# Redesigning a nanobody against Partition protein A

The target is Partition protein A from Coriobacteriia: MKTIVLVNQKGGVGKTTFADEIAWGLERRGREVGFINLDPQGGASHEQKTVEGEKAVTVVDTPGYLNDKLGGCVEVADIAIVPVEPSQRGLRAMKRTIQLITGVNPELEIGLIVNRYSDKRIIDRSFTDFLTADDLPILGCVPTAEAFKRGASFNRPVSEVQPGGRAADAIEGILDKVEAML

The starting nanobody, numbered sequentially along its chain: QVQLVESGGGLVQAGGSLRLSCAASGRTFENFAMGWYRQAPGKQRELVAAITRRGSTNYGDFVKGRFTISRGNAKNTVYLQMNSLSVEDTAVYYCAATWSLDGDELEFLEEDIDYWGQGTQVTVSS

All structures and changes in binding described here are computed predictions, and none has been checked by experiment.

## Round 1: What does T28I+L101F do?

The binder's T28, in CDR1, makes no lasting contact with the target. L101, in CDR3, rests against target residues S87, L91, I123, S126 and F127, and its backbone hydrogen-bonds to Q88.

The pair ranks worse than the starting design and is dropped. The variant cannot be placed reliably on the target, so its contacts are unknown. Phenylalanine may fit leucine's space poorly, but T28I could also contribute.

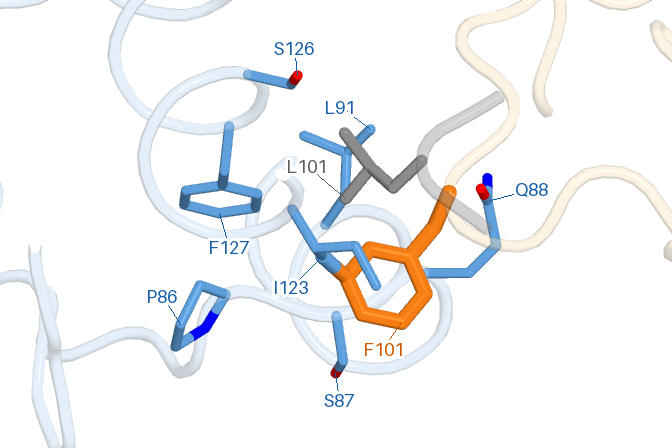
L101F beside target residues S87, Q88, L91, I123 and F127, with the old side chain in gray, the new one in orange and the target's residues in blue. These views use one predicted model apiece and draw its polar contacts as dashes; the description keeps to bonds found in a majority of the models.

## Round 2: How does N31S fare?

In the binder's CDR1, N31 only grazes the target's S126 and D129.

Predicted affinity is essentially unchanged, so the starting design stays. Serine has no consistent partner, which suggests that the asparagine's light touch contributes little.

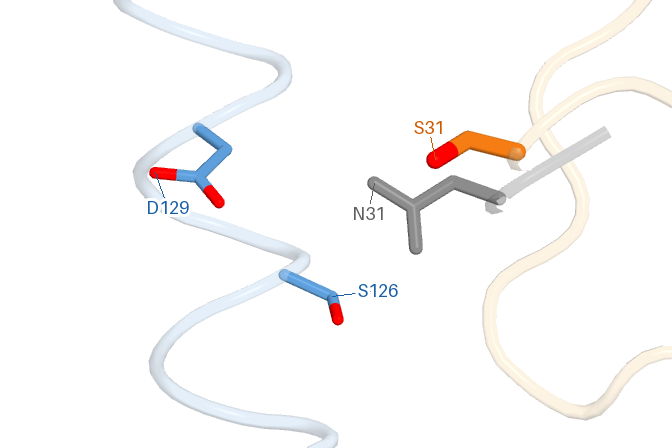
N31S near the target's S126 and D129.

## Round 3: What happens with D114V+Y115H?

At the end of CDR3, the binder's D114 forms a salt bridge with the target's K95, while Y115 hydrogen-bonds to the target's D134.

These replacements are predicted to impair binding and are not kept. No dependable model of the complex emerges. Valine cannot form a salt bridge and histidine has less reach than tyrosine, so either could be responsible.

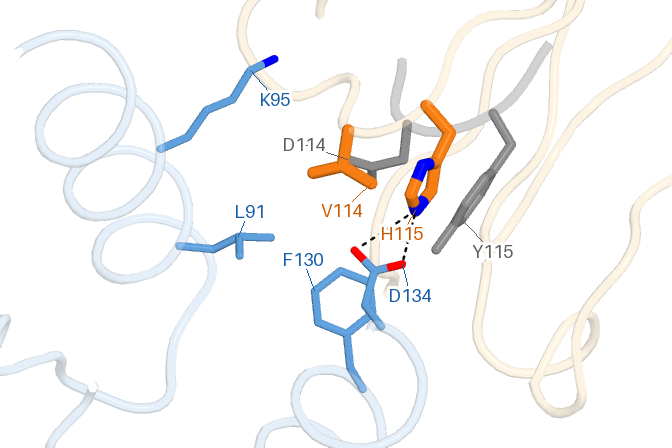
D114V+Y115H with target residues L91, K95, F130 and D134.

## Round 4: Where does D102K+E105N lead?

Both acids belong to the binder's CDR3. D102 brushes the target's Q88 and I123, while E105 leans on Q88 and pairs with the positive charge of the target's R92.

Predicted affinity decreases, and the starting design remains. The variant's placement is uncertain, but removing two negative charges and adding a positive one plausibly makes the loop a poorer partner for that arginine.

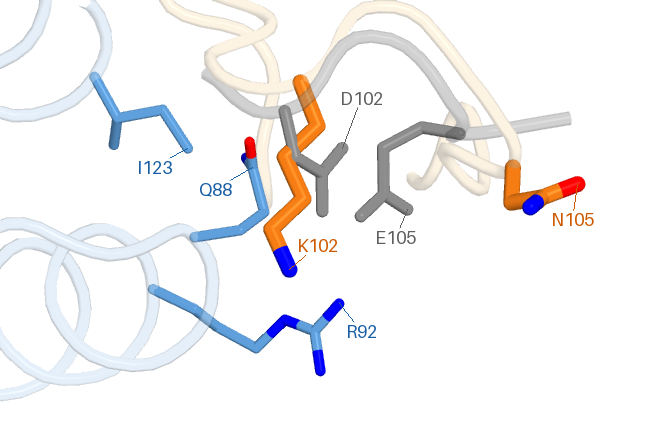
D102K+E105N alongside the target's Q88, R92 and I123.

## Round 5: What is the effect of N31D+W99S?

The binder's N31 lightly touches the target's S126 and D129. W99, in CDR3, lies against the target's L91 and F130 and makes a backbone hydrogen bond to Q88.

The variant ranks worse and is set aside, with no trustworthy pose to inspect. A likely cost is the loss of tryptophan's broad ring from a hydrophobic patch, although the new charge at binder position 31 may also matter.

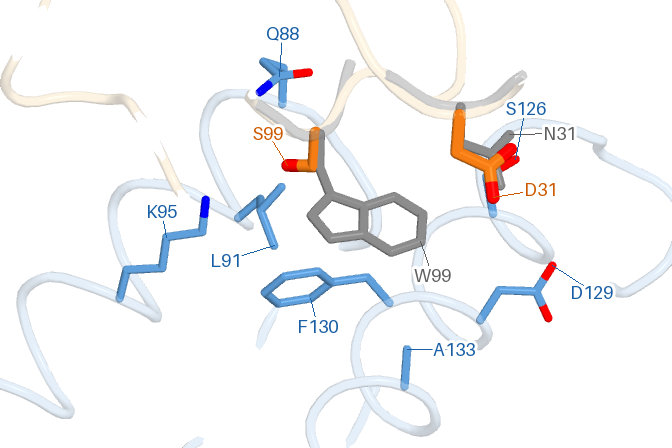
N31D+W99S laid onto the earlier design's pose, with target residues Q88, L91, S126, D129 and F130.

## Round 6: What comes of S56R+L101Y?

The binder's S56, in CDR2, has no regular target partner. L101 sits among the target's S87, L91, I123, S126 and F127, with its backbone bonded to Q88.

Predicted affinity increases sharply, and this becomes the best design so far. Y101 keeps the backbone bond, nestles against the target's P86, S87, Q88 and I123, and adds hydrogen bonds to D124 and the backbone of P86. The nanobody shifts, bringing its R27 and F32 onto the target's F130 and its N31 into a hydrogen bond with S126, while its W99 loses the bond to Q88.

R56 finds no stable contact, so tyrosine, a ring with a hydrogen-bonding tip, is the likelier cause, though this round alone cannot separate the two.

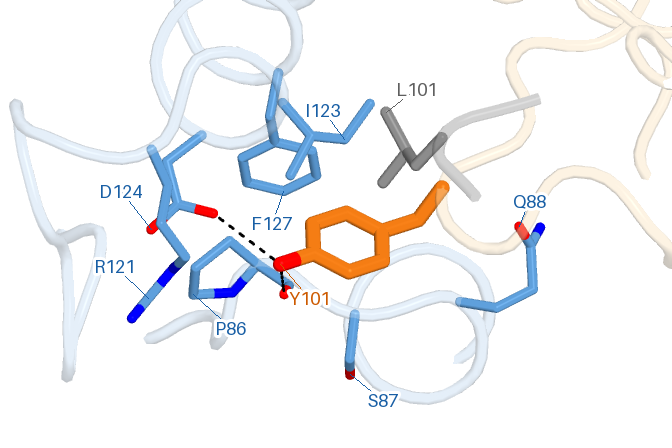
L101Y among target residues P86, S87, Q88, I123 and D124.

## Round 7: How does Y101Q+Y115K compare?

The binder's Y101 links the target's P86 backbone and D124 while resting on the surrounding residues. Y115, further along CDR3, hydrogen-bonds to the target's D134.

The pair ranks far worse than the best design so far and is discarded. Its contacts cannot be modelled with confidence. Both new side chains can form hydrogen bonds, so the missing ingredient may be a rigid ring at one or both positions.

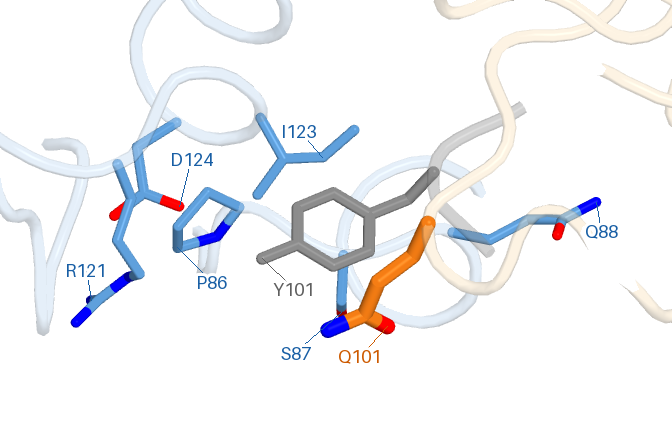
Y101Q with the target's P86, Q88, I123 and D124.

## Round 8: What does S100N+D114I change?

In CDR3, S100 skims the target's Q88 and I123. The binder's D114 pairs with the target's K95 and touches F130, but also lies near the like charge of D134.

The combination is predicted to impair binding severely and is rejected. I114 still meets F130, and N100 just reaches Q88. The pose moves: the binder's W99 gains contacts with S87, Q88 and S126, but Y101 loses its hold on P86 and R27 leaves F130.

As in round 3, losing the salt bridge to K95 is a plausible cause, though neither round changes D114 alone.

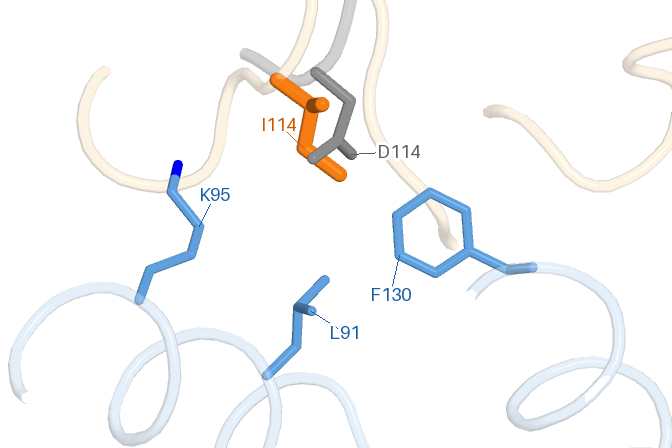
D114I next to target residues L91, K95 and F130.

## Round 9: What happens with Y101K?

This replacement acts only on the binder's Y101, which lies along the target's P86 to Q88 loop and I123, bonding to that loop and to D124.

Predicted affinity decreases steeply, so tyrosine stays. Lysine could in principle pair with D124, but no convincing arrangement appears. A flexible, charged chain seems a poor substitute for a ring with a fixed hydroxyl.

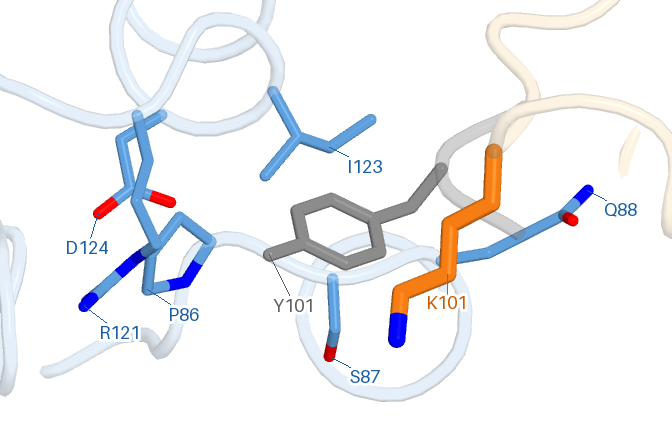
Y101K near the target's P86, Q88, R121, I123 and D124.

## Round 10: How does T98E fare?

The binder's T98, in CDR3, makes only glancing contact with the target's K95.

The replacement is predicted to improve binding and joins the best design so far. E98 forms a salt bridge with the target's R92 and a hydrogen bond with Q88, so its extra reach and negative charge probably explain the gain.

Elsewhere in the binder, W99 regains its backbone bond to Q88, D112 settles against R92, and D114 is no longer close to the target's D134. In exchange, N31 loses its bond to the target's S126, and E111 its salt bridge to the target's R96.

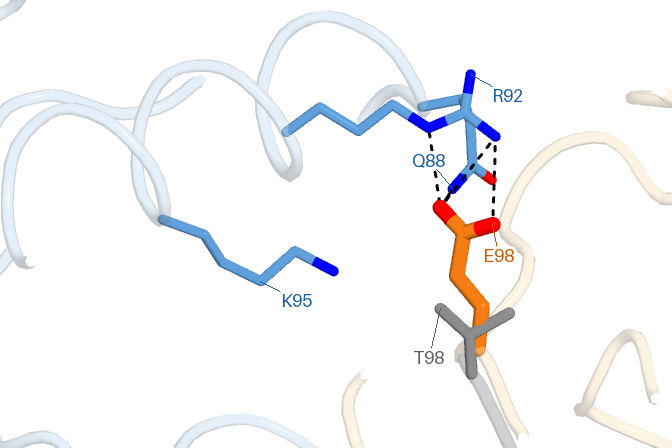
T98E with target residues Q88, R92 and K95.

## Round 11: What does Y101F do?

The binder's Y101 hydrogen-bonds to the target's D124 and P86 backbone. Phenylalanine has the same ring without the hydroxyl.

This variant ranks far worse and is not kept. Although its pose is unresolved, the comparison isolates the hydroxyl and suggests that its hydrogen bonds are central to tyrosine's advantage. That also fits the result with phenylalanine in round 1.

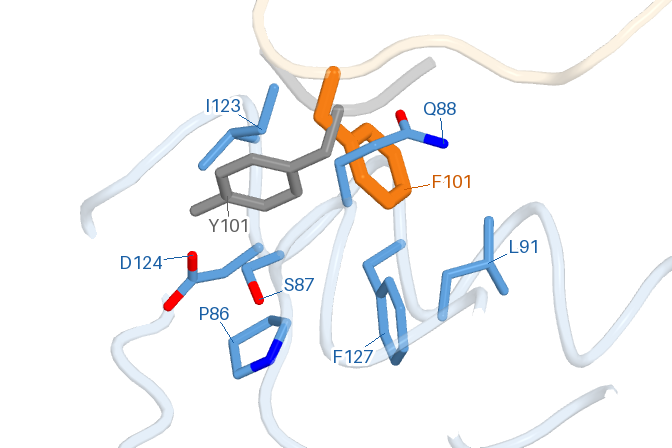
Y101F among the target's P86, Q88, I123, D124 and F127.

## Round 12: What is the effect of S100Q?

The binder's S100 sits between W99 and Y101, only just reaching the target's Q88 and I123.

The ranking hardly moves, and serine is retained. Glutamine lies against Q88, but the binder's E98 and W99 lose their hydrogen bonds to it, and D114 again approaches the target's D134. The gain and losses may simply cancel.

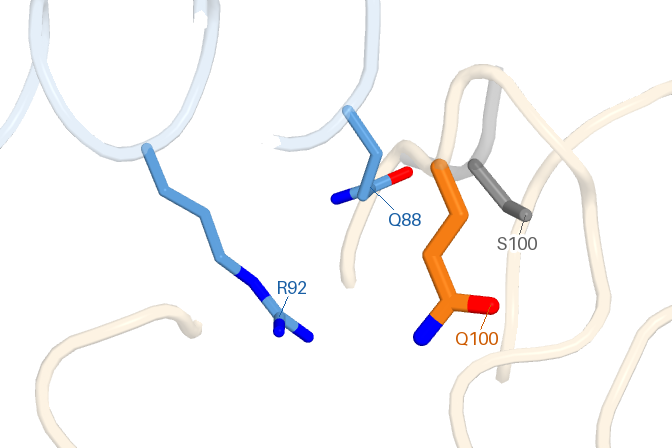
S100Q beside target residues Q88 and R92.

## Round 13: Where does F32Y+S100N lead?

In the binder's CDR1, F32 rests on the target's F130. S100 has its faint contact with the target's Q88 and I123.

Together the replacements are predicted to impair binding, and neither is kept. N100 gains a hydrogen bond to Q88, but Y32 scarcely reaches F130. Looser aromatic contact may outweigh the new bond, or asparagine, also present in round 8, may suit the loop poorly.

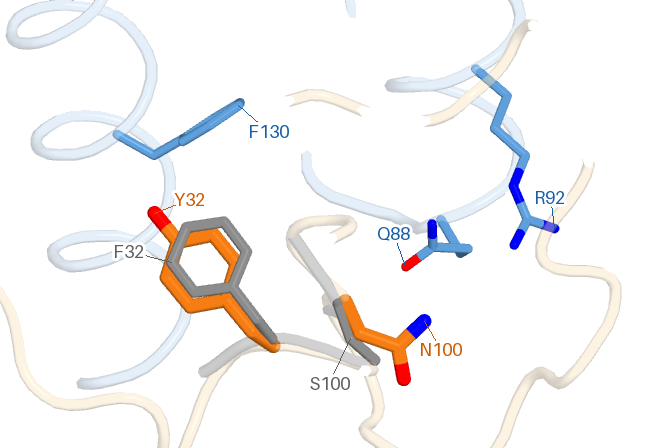
F32Y+S100N with the target's Q88, R92 and F130.

## Round 14: What comes of T52S+E105D?

The binder's T52, in CDR2, has no persistent target contact. E105 rests against the target's Q88 and forms a salt bridge with R92.

The pair ranks better and becomes the best design so far. D105 keeps both interactions, S52 remains without a partner, and the binder's D102 gains a backbone hydrogen bond to Q88. The shorter acid may draw the loop closer while preserving its charge, though an indirect effect of T52S cannot be excluded.

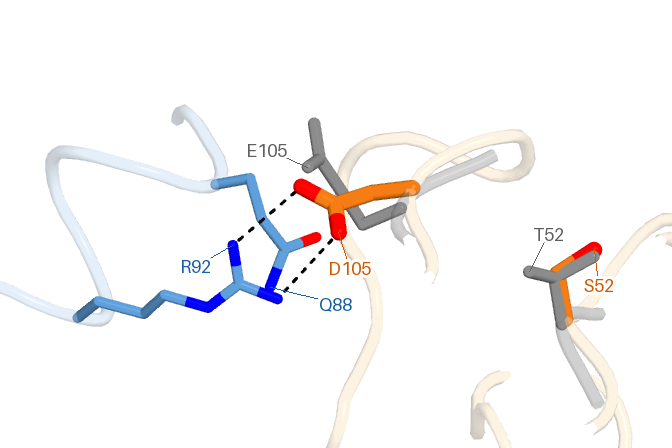
T52S+E105D, shown with target residues Q88 and R92.

## Round 15: How does L106T compare?

Although it belongs to CDR3, the binder's L106 does not consistently touch the target.

Predicted affinity stays about level, and leucine remains. Threonine finds no partner either. The neighbouring D105 stops resting on the target's Q88, apparently at little cost.

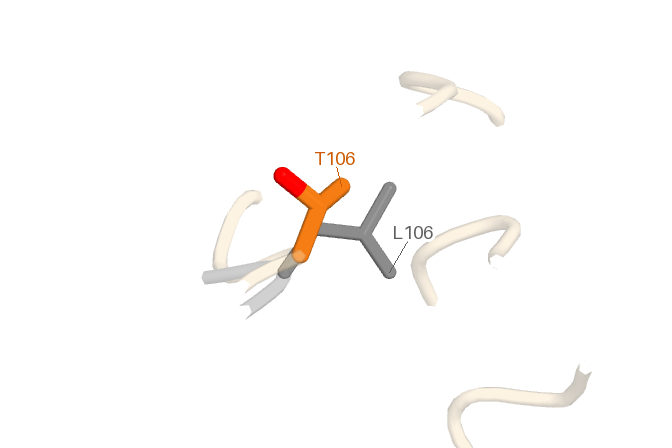
L106T, with no target residue close enough to be drawn.

## Round 16: What does T28S change?

Back in CDR1, the binder's T28 still lacks a lasting target contact.

The variant ranks about the same and is not adopted. Serine is likewise unengaged, so threonine's extra methyl group seems to matter little here.

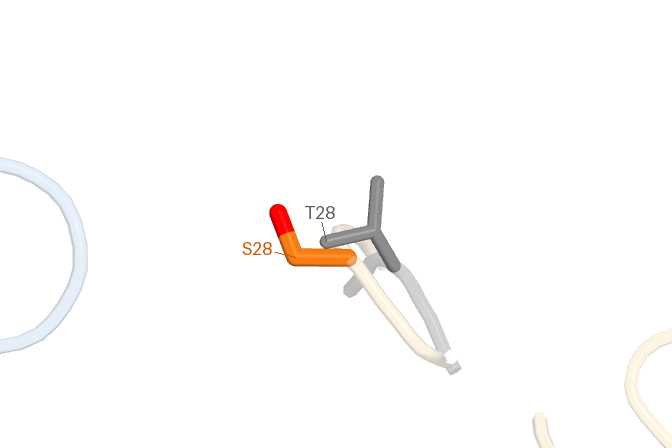
T28S, with no target residue within drawing range.

## Round 17: What happens with S100Q+Y101V?

The binder's S100 grazes the target's Q88 and I123. Y101 fits against the target's P86 to Q88 loop and I123, with hydrogen bonds to that loop and D124.

Predicted affinity decreases greatly, and the pair is dropped. V101 touches the target's S87, Q88 and F127 and keeps its backbone bond to Q88, but the bonds to P86 and D124 vanish. Q100 only brushes Q88, while the binder's W99 and Y115 lose contact with I123 and F130, respectively. Since S100Q alone made little difference in round 12, losing tyrosine is the likely cause.

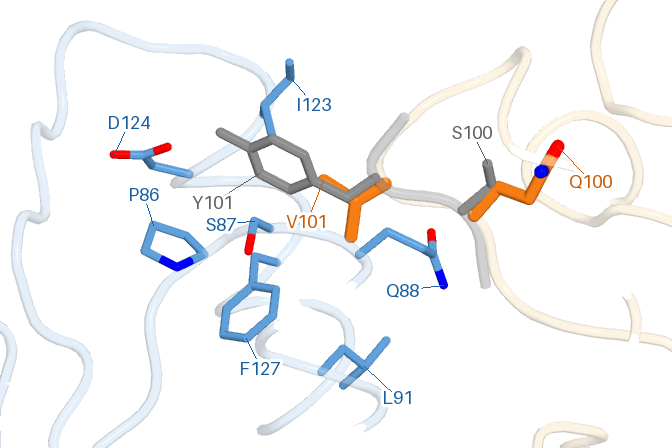
S100Q+Y101V among target residues P86, S87, Q88, D124 and F127.

## What does this target want from a binder?

The best design overall comes from round 14. It carries T52S+S56R+T98E+L101Y+E105D, ranks far better than the start, and has a confidently modelled interface.

Its sequence is: QVQLVESGGGLVQAGGSLRLSCAASGRTFENFAMGWYRQAPGKQRELVAAISRRGRTNYGDFVKGRFTISRGNAKNTVYLQMNSLSVEDTAVYYCAAEWSYDGDDLEFLEEDIDYWGQGTQVTVSS

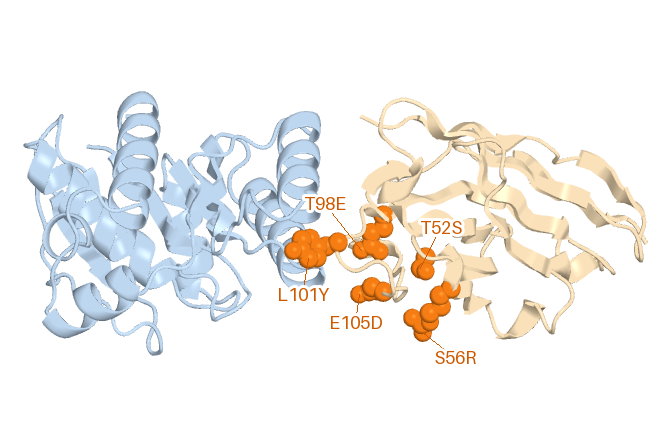
The whole final complex, with the target in pale blue, the binder in pale orange and the side chains that differ from the start as orange spheres.

The predictions favor an interface carried by CDR3, above all by tyrosine at binder position 101. Its ring lies between the target's P86 to Q88 stretch and I123, while its hydroxyl links the P86 backbone to D124. Beside it, the binder's W99 covers a largely hydrophobic patch formed by the target's L91, I123, S126, F127 and F130. The binder's backbone at 99, 101 and 102 hydrogen-bonds to the target's Q88.

They also favor acids facing the target's basic helix. The binder's E98, D105, E107 and D112 gather around R92, with D112 also pairing with R96 and D114 with K95. Of these, only E98 has its benefit shown by a lone replacement. On the target's other helix, the binder's Y115 meets F130 and D134, and its R27 reaches A133 and the backbone of D129.

The clearest thing to avoid is replacing Y101, even with phenylalanine. Variants that shrink W99, remove the acids at 102 and 105 or at 114, or alter F32 or Y115 also rank worse, though that evidence comes from paired replacements. Modest changes at binder positions 28, 31 and 106, or glutamine at 100, leave predicted affinity about where it was.